# Side-chain replacements in a minibinder against stromal cell-derived factor 2-like protein

The target was stromal cell-derived factor 2-like protein from *Dictyostelium discoideum*.

Target sequence: NESQYEDHPITKVTYGSMVKLAHVPTNFRLHSHKVSYGSSGGGSGQQSVTGFPENDDTNSLWVIKGPHGNRVLQGTVVKNGDIIRLVHSNTKKNLHSHLAVSPLTKQNEVSCFGENGEGDTGDNWIVETESGKEWMRGQVVRFKHADTKTYLQAIESAKYQNPIPGQIEISGGKSKNEDTKWRTEEGIYFDEK

Starting binder: LSEEKLEKIAELAKEMFEDYAEQLKELEGIDYTVEVEVEEDEKNVVVVTVKLDDIKTGEPSKVVSKAQEVKPGR

Computed backbone of the complex, before any changes:
Amino acid sequence: NESQYEDHPITKVTYGSMVKLAHVPTNFRLHSHKVSYGSSGGGSGQQSVTGFPENDDTNSLWVIKGPHGNRVLQGTVVKNGDIIRLVHSNTKKNLHSHLAVSPLTKQNEVSCFGENGEGDTGDNWIVETESGKEWMRGQVVRFKHADTKTYLQAIESAKYQNPIPGQIEISGGKSKNEDTKWRTEEGIYFDEK
Amino acid sequence: LSEEKLEKIAELAKEMFEDYAEQLKELEGIDYTVEVEVEEDEKNVVVVTVKLDDIKTGEPSKVVSKAQEVKPGR
Repeated sequence: NESQYEDHPITKVTYGSMVKLAHVPTNFRLHSHKVSYGSSGGGSGQQSVTGFPENDDTNSLWVIKGPHGNRVLQGTVVKNGDIIRLVHSNTKKNLHSHLAVSPLTKQNEVSCFGENGEGDTGDNWIVETESGKEWMRGQVVRFKHADTKTYLQAIESAKYQNPIPGQIEISGGKSKNEDTKWRTEEGIYFDEK
Repeated sequence: LSEEKLEKIAELAKEMFEDYAEQLKELEGIDYTVEVEVEEDEKNVVVVTVKLDDIKTGEPSKVVSKAQEVKPGR
């Protein structure tokens, strides 16, 4: 893609980079915080993940790391088909999914998980680029959960109320569609090595 | 951006690059110090400049430049 980043010093997304991820249809950012899901309605009790409407938010920063159990040298370019973790910068927990039920649309819950960053294979996401090649800044990307085969998604109408009004539900959806499209936004990008 | 936000970005960048320096210590056997400088340029892009200096020699061994971009306020 001949994107807005062509004249930037860094145009590719690399392991180790700390990035915001915008939901393409809504421009909400993938966000997490120290507010846990309820456990009585089929939820896990784990740290919740939401779409956040404001740009200036450090709880929307995610570090790209290799899959559970594997180290990948920082600066390596992320490619279509790579398995990664997305580590929430402020809480050090891993973006995670499982068969627990999301609060609003009753799809697969997406949470943050991992004591001291230690998690499991539920932290593994397959990167799908539209080009089928390298993950480029600003280009559409999807994240397919390795264990459940669902896609990271947001649905604009699935908005929370108390205690986090205005944020939207993030879930794992079975269908690949417009609501599964993401793009990188601002962040601290490692240069390609 | 406020000075508080720039300081937070510098803190985050320092953490990231200290982790990177630890990886390099394992791979190269060189213990690096991490120096981070953050500034906002005339296009409101936050530029993070990171230098990795060999502790034992004090000589600059690597300069790593990364960019963080700040979208214009609405």

All structures and outcomes were predicted by computation, and none was measured experimentally.

## Mutant 1

Valine in place of the binder's Glu69, with alanine in place of Val70, left predicted binding unchanged. On the third strand, Glu69 had contacted target Tyr5 and His8 and formed a salt bridge with Arg137. Valine lay against target Glu186 instead, which Ala70 only grazed. Neither replacement was kept.

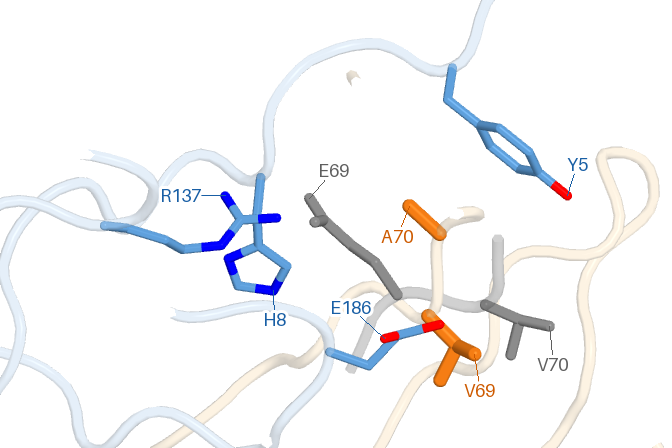
Valine in place of Glu69 and alanine in place of Val70 (old side chains gray, new orange), with target Tyr5, His8, Arg137 and Glu186 (blue). The close-ups each come from a single predicted structure, whose polar contacts are dashed; the discussion ignores those that don't recur across predictions.

## Mutant 2

With methionine in place of Tyr20 and phenylalanine in place of Leu27, the binder ranked lower. The original helix residues had rested against target Leu73, Gln74 and Phe190. The discarded mutant could not be placed reliably, and neither replacement could be blamed individually.

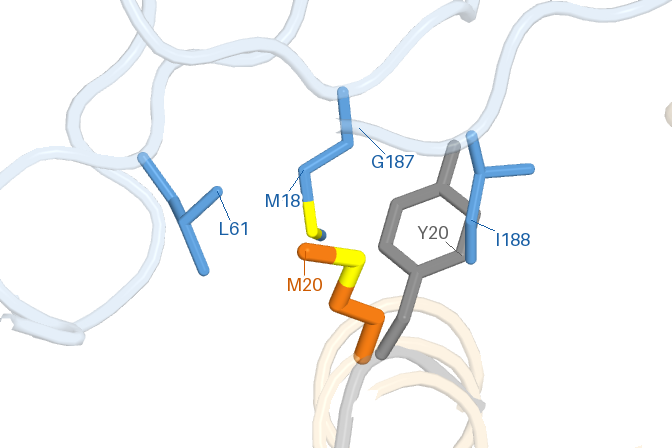
Methionine in place of Tyr20, the old binder overlaid on the new pose, with target Met18, Leu61 and Ile188.

## Mutant 3

Valine in place of Gln68 ranked about level with the start and was dropped. This strand position retained target Ile188 but lost Gly187. The binder shifted, gaining salt bridges and shedding some packing, perhaps an even exchange.

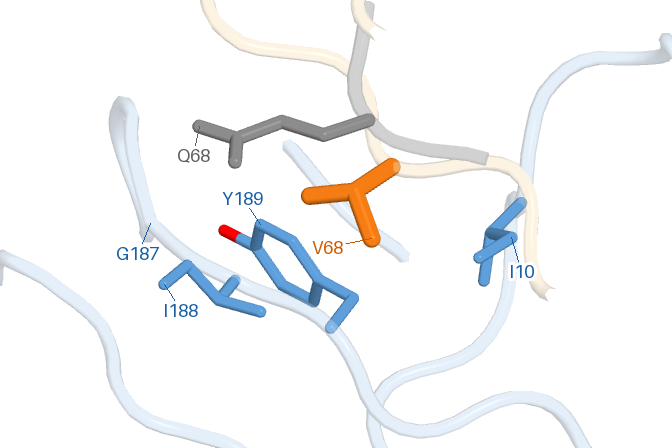
Valine in place of Gln68, the old binder overlaid on the new pose, with target Gly187, Ile188 and Tyr189.

## Mutant 4

Threonine in place of Leu27 and arginine in place of Lys71 made little predicted difference. Position 27 lost target Leu73, and position 71 lost both a salt bridge to target Glu185 and its proximity to the like-charged Arg29 and Arg183. Relief of repulsion may have offset the losses. The starting design was retained.

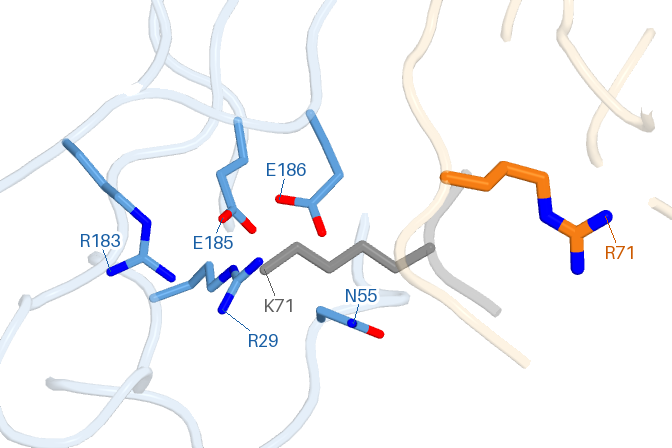
Arginine in place of Lys71, with target Arg29, Arg183 and Glu185.

## Mutant 5

Asparagine in place of Val63 and proline in place of Ser65 improved predicted binding, giving a new best design so far. This loop had scarcely engaged the target at either position, but proline now met target Phe190. The binder shifted, and its Lys66 and Gln68 formed backbone-to-backbone hydrogen bonds with target Asp191 and Tyr189, respectively. That strand-like pairing may explain the gain.

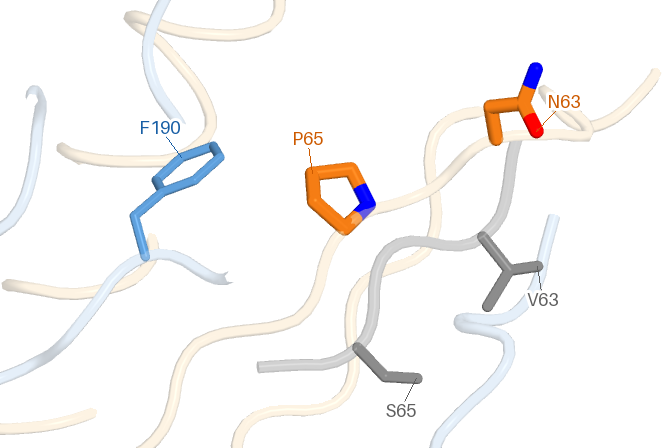
Asparagine in place of Val63 and proline in place of Ser65, the old binder overlaid on the new pose, with target Phe190.

## Mutant 6

Isoleucine in place of Leu12 was computed to be neutral and was not kept. The helix side chain still touched target Met18 and also lay against Ile188, but the shifted binder lost the contact between its Pro65 and target Phe190.

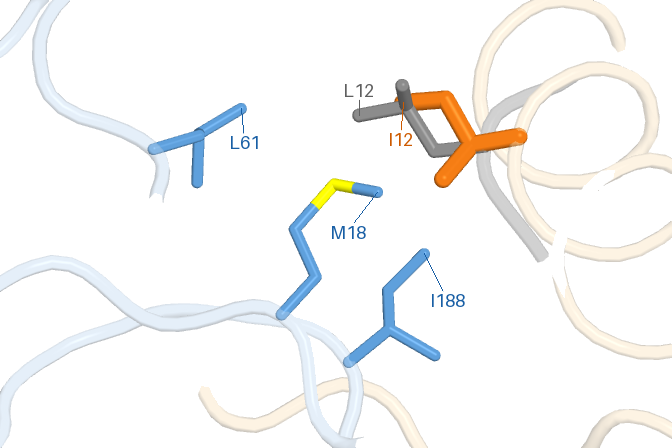
Isoleucine in place of Leu12, with target Met18, Leu61 and Ile188.

## Mutant 7

With leucine in place of Asp19 and isoleucine in place of Val64, the ranking hardly moved. Leucine gave up a salt bridge to target Lys65, suggesting that this pairing was dispensable, while position 64 still made no lasting contact. Both were set aside.

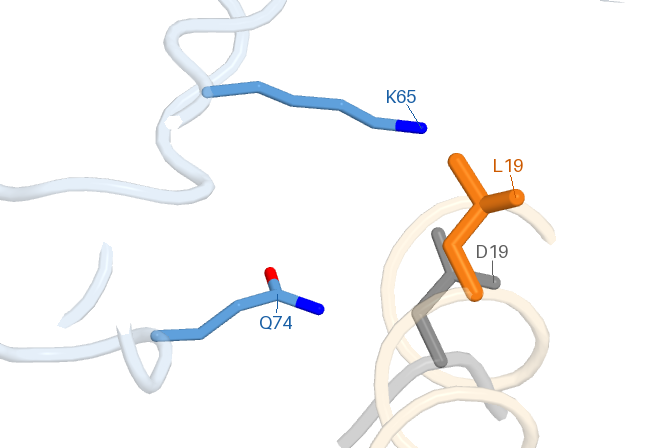
Leucine in place of Asp19, with target Lys65 and Gln74.

## Mutant 8

Tryptophan in place of Ala67 left predicted binding about the same and was not adopted. Where alanine had only brushed the surface, the indole contacted target Tyr5, Ile188 and Phe190 and hydrogen-bonded to Ser3. The contacts did not explain why this brought no benefit.

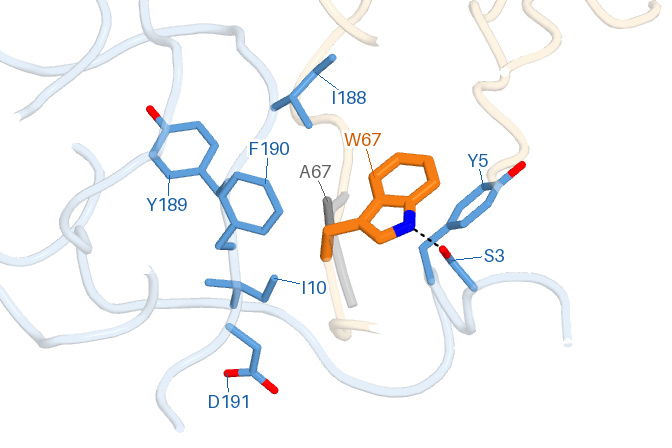
Tryptophan in place of Ala67, with target Ser3, Tyr5, Ile188 and Phe190.

## Mutant 9

A binder with serine in place of Glu15 was about as likely to bind, by the model. The helix's salt bridge to target Lys92 became a hydrogen bond, apparently an adequate substitute. Glutamate stayed.

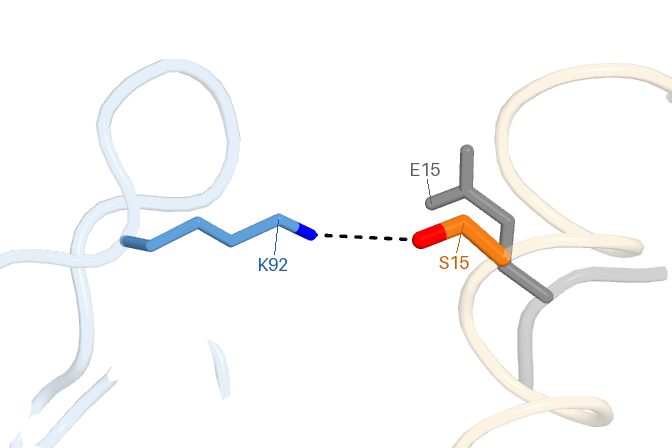
Serine in place of Glu15, with target Lys92.

## Mutant 10

Serine in place of Pro65 had no appreciable effect on rank, although serine only skimmed target Phe190, against which proline had rested. Proline was retained, but the gain in mutant 5 evidently did not require it once Asn63 was present.

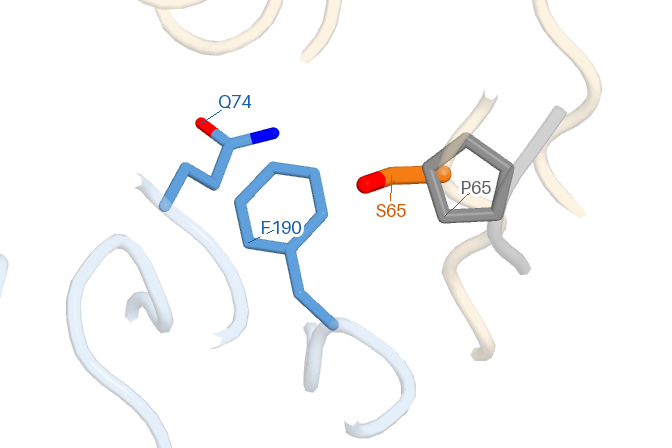
Serine in place of Pro65, with target Gln74 and Phe190.

## Mutant 11

Leucine in place of Tyr20 was expected to give a weaker binder and was rejected. It preserved contact with target Gln74 but lost Phe190 and a hydrogen bond to Lys193. Tyrosine's aromatic ring and hydroxyl probably supplied what a shorter aliphatic chain could not, consistent with mutant 2.

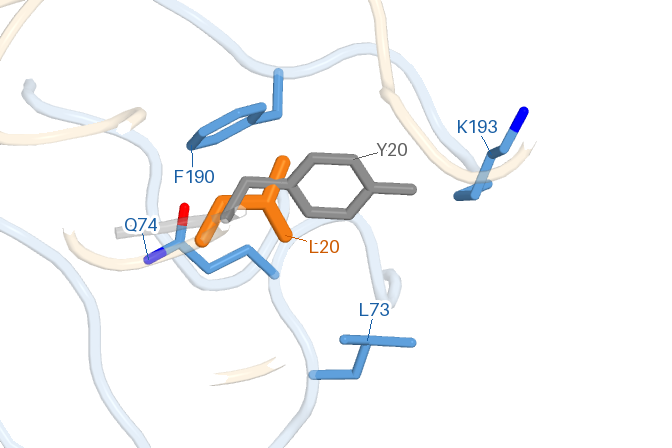
Leucine in place of Tyr20, with target Gln74, Phe190 and Lys193.

## Mutant 12

Predicted binding was unaltered by isoleucine in place of Val47. Neither side chain, on the binder's second strand, made a persistent target contact, and valine remained.

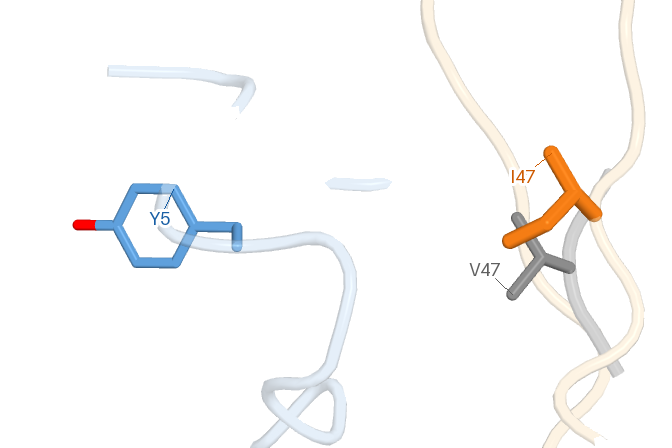
Isoleucine in place of Val47, with target Tyr5.

## Mutant 13

Histidine in place of Lys43 ranked higher and was carried forward. Neither loop residue engaged the target consistently, so local contacts did not explain the result. Elsewhere, binder Glu26 settled against target Arg71, and the backbone of binder Arg74 hydrogen-bonded to target Arg137.

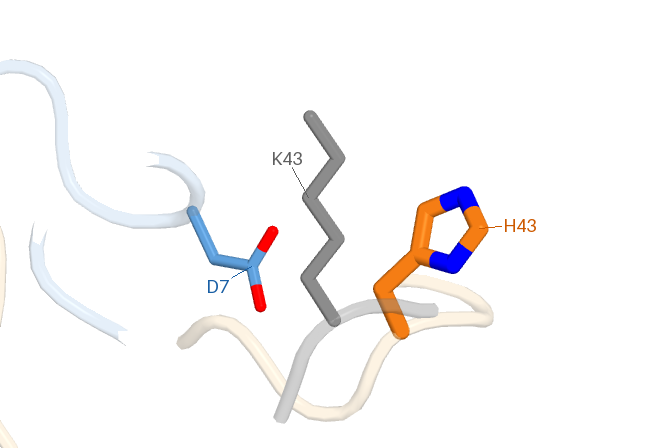
Histidine in place of Lys43, with target Asp7.

## Mutant 14

Leucine in place of Gln68 was computed to be unfavorable and was discarded. Glutamine had contacted target Pro9 and Ile10 while its backbone paired with target Tyr189. In the shifted complex, leucine met target Ile188 and the pairing was gone. That loss may have been the cost, since valine had been tolerated here in a design that lacked the pairing.

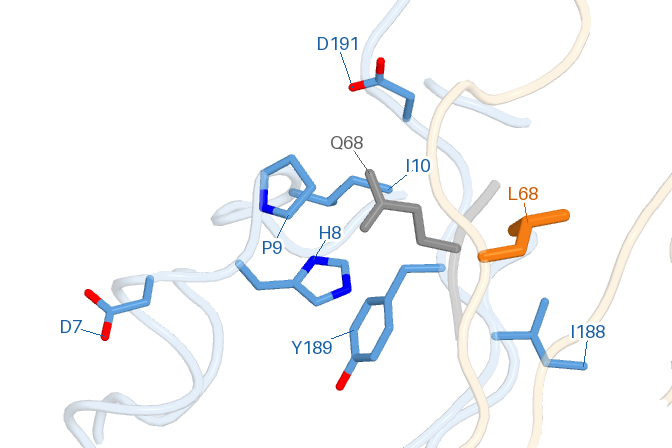
Leucine in place of Gln68, with target Pro9, Ile10, Ile188 and Tyr189.

## Mutant 15

With valine in place of Glu69, predicted binding was greatly improved, and the mutant became the best design so far. Glutamate, no longer paired with target Arg137, had made only glancing contacts. Valine nestled against target Ile188, a nonpolar neighbor that probably suited it better than a carboxylate. The same replacement had brought no gain in mutant 1, but there the parent's pose differed and Val70 was replaced too.

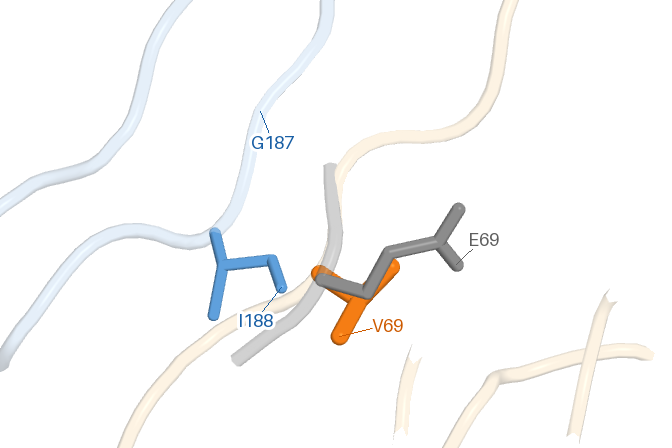
Valine in place of Glu69, with target Gly187 and Ile188.

## Mutant 16

Isoleucine in place of both Gln23 and Gln68 reduced predicted binding, so the glutamines stayed. Gln23 had hydrogen-bonded to the backbone of target Val72 and Gln74, and Gln68 to target Asp191. Isoleucine side chains could not make these bonds, although backbone pairing with target Tyr189 survived. Either replacement could have been responsible.

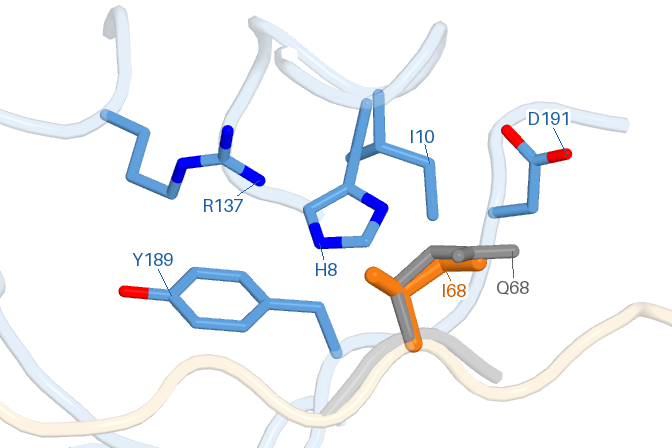
Isoleucine in place of Gln68, with target His8, Ile10, Tyr189 and Asp191.

## Mutant 17

Serine in place of Val70 ranked slightly lower and was not kept. It maintained backbone pairing with target Gly187 and added hydrogen bonds, but lost valine's packing against target Arg137, Glu185 and Glu186. Binder Val69 also parted from target Ile188. The polar bonds apparently did not quite repay these losses.

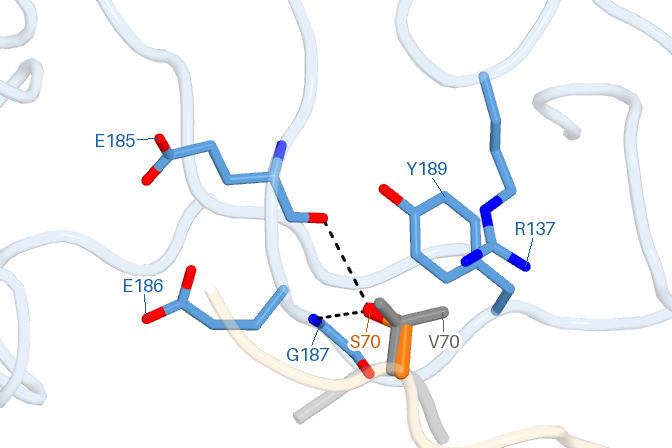
Serine in place of Val70, with target Arg137, Glu185, Gly187 and Tyr189.

## Mutant 18

Glutamate in place of Lys51 and leucine in place of Pro72 were expected to make a slightly stronger binder, and both were adopted. Leucine extended proline's contact with target Glu186 to Gly187 and Ile188, whereas position 51 stayed out of the interface. Leucine was the likelier contributor but was not tested alone.

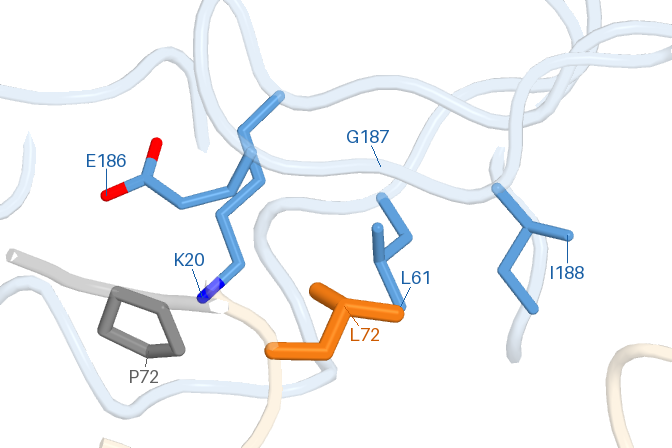
Leucine in place of Pro72, the old binder overlaid on the new pose, with target Glu186, Gly187 and Ile188.

## Mutant 19

Glutamate in place of Val45 and glycine in place of Lys71 were together computed to be neutral, and neither was kept. Glu45 just reached target His8. Glycine removed the salt bridge to target Glu185, which again appeared expendable.

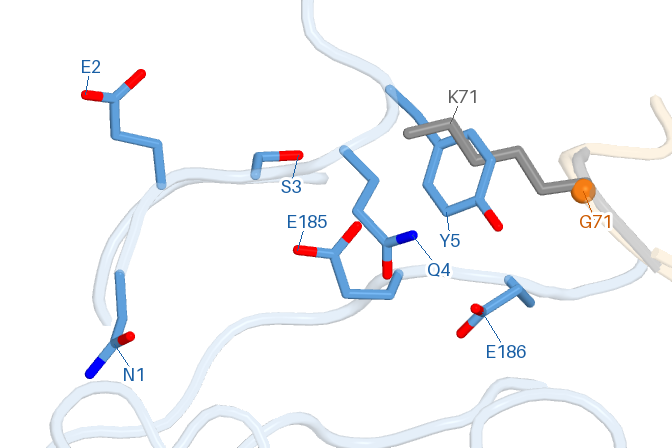
Glycine in place of Lys71, with target Tyr5, Glu185 and Glu186.

## What the predictions favored

The best design overall was mutant 18, which ranked far above the start and had a confidently predicted interface. It carried the new residues His43, Glu51, Asn63, Pro65, Val69 and Leu72.

Final binder: LSEEKLEKIAELAKEMFEDYAEQLKELEGIDYTVEVEVEEDEHNVVVVTVELDDIKTGEPSKNVPKAQVVKLGR

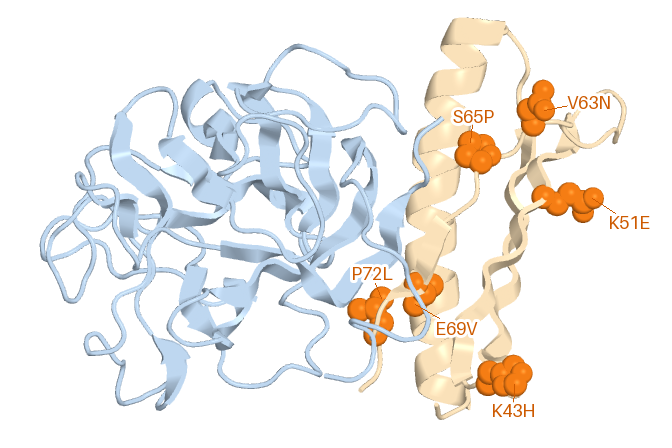
The final complex, target pale blue and binder pale orange, with side chains that differ from the start as orange spheres.

The predictions favored a binder whose backbone at positions 66, 68 and 70 paired with target Asp191, Tyr189 and Gly187. Nonpolar side chains suited the end of this segment, above all valine at 69 against target Ile188, with smaller preferences for valine at 70 and probably leucine at 72. On the binder's helix, Met16, Phe17 and Tyr20 gathered around target Phe190, and tyrosine was preferred to leucine at 20. Hydrogen-bonding glutamine appeared to suit position 68 and possibly 23.

The changes to avoid were aliphatic residues at 20, loss of those glutamines once the strand was paired, glutamate at 69 and serine at 70. Extra bulk at 67 brought no predicted gain, and the salt bridges from binder positions 15, 19 and 71 each seemed to matter little.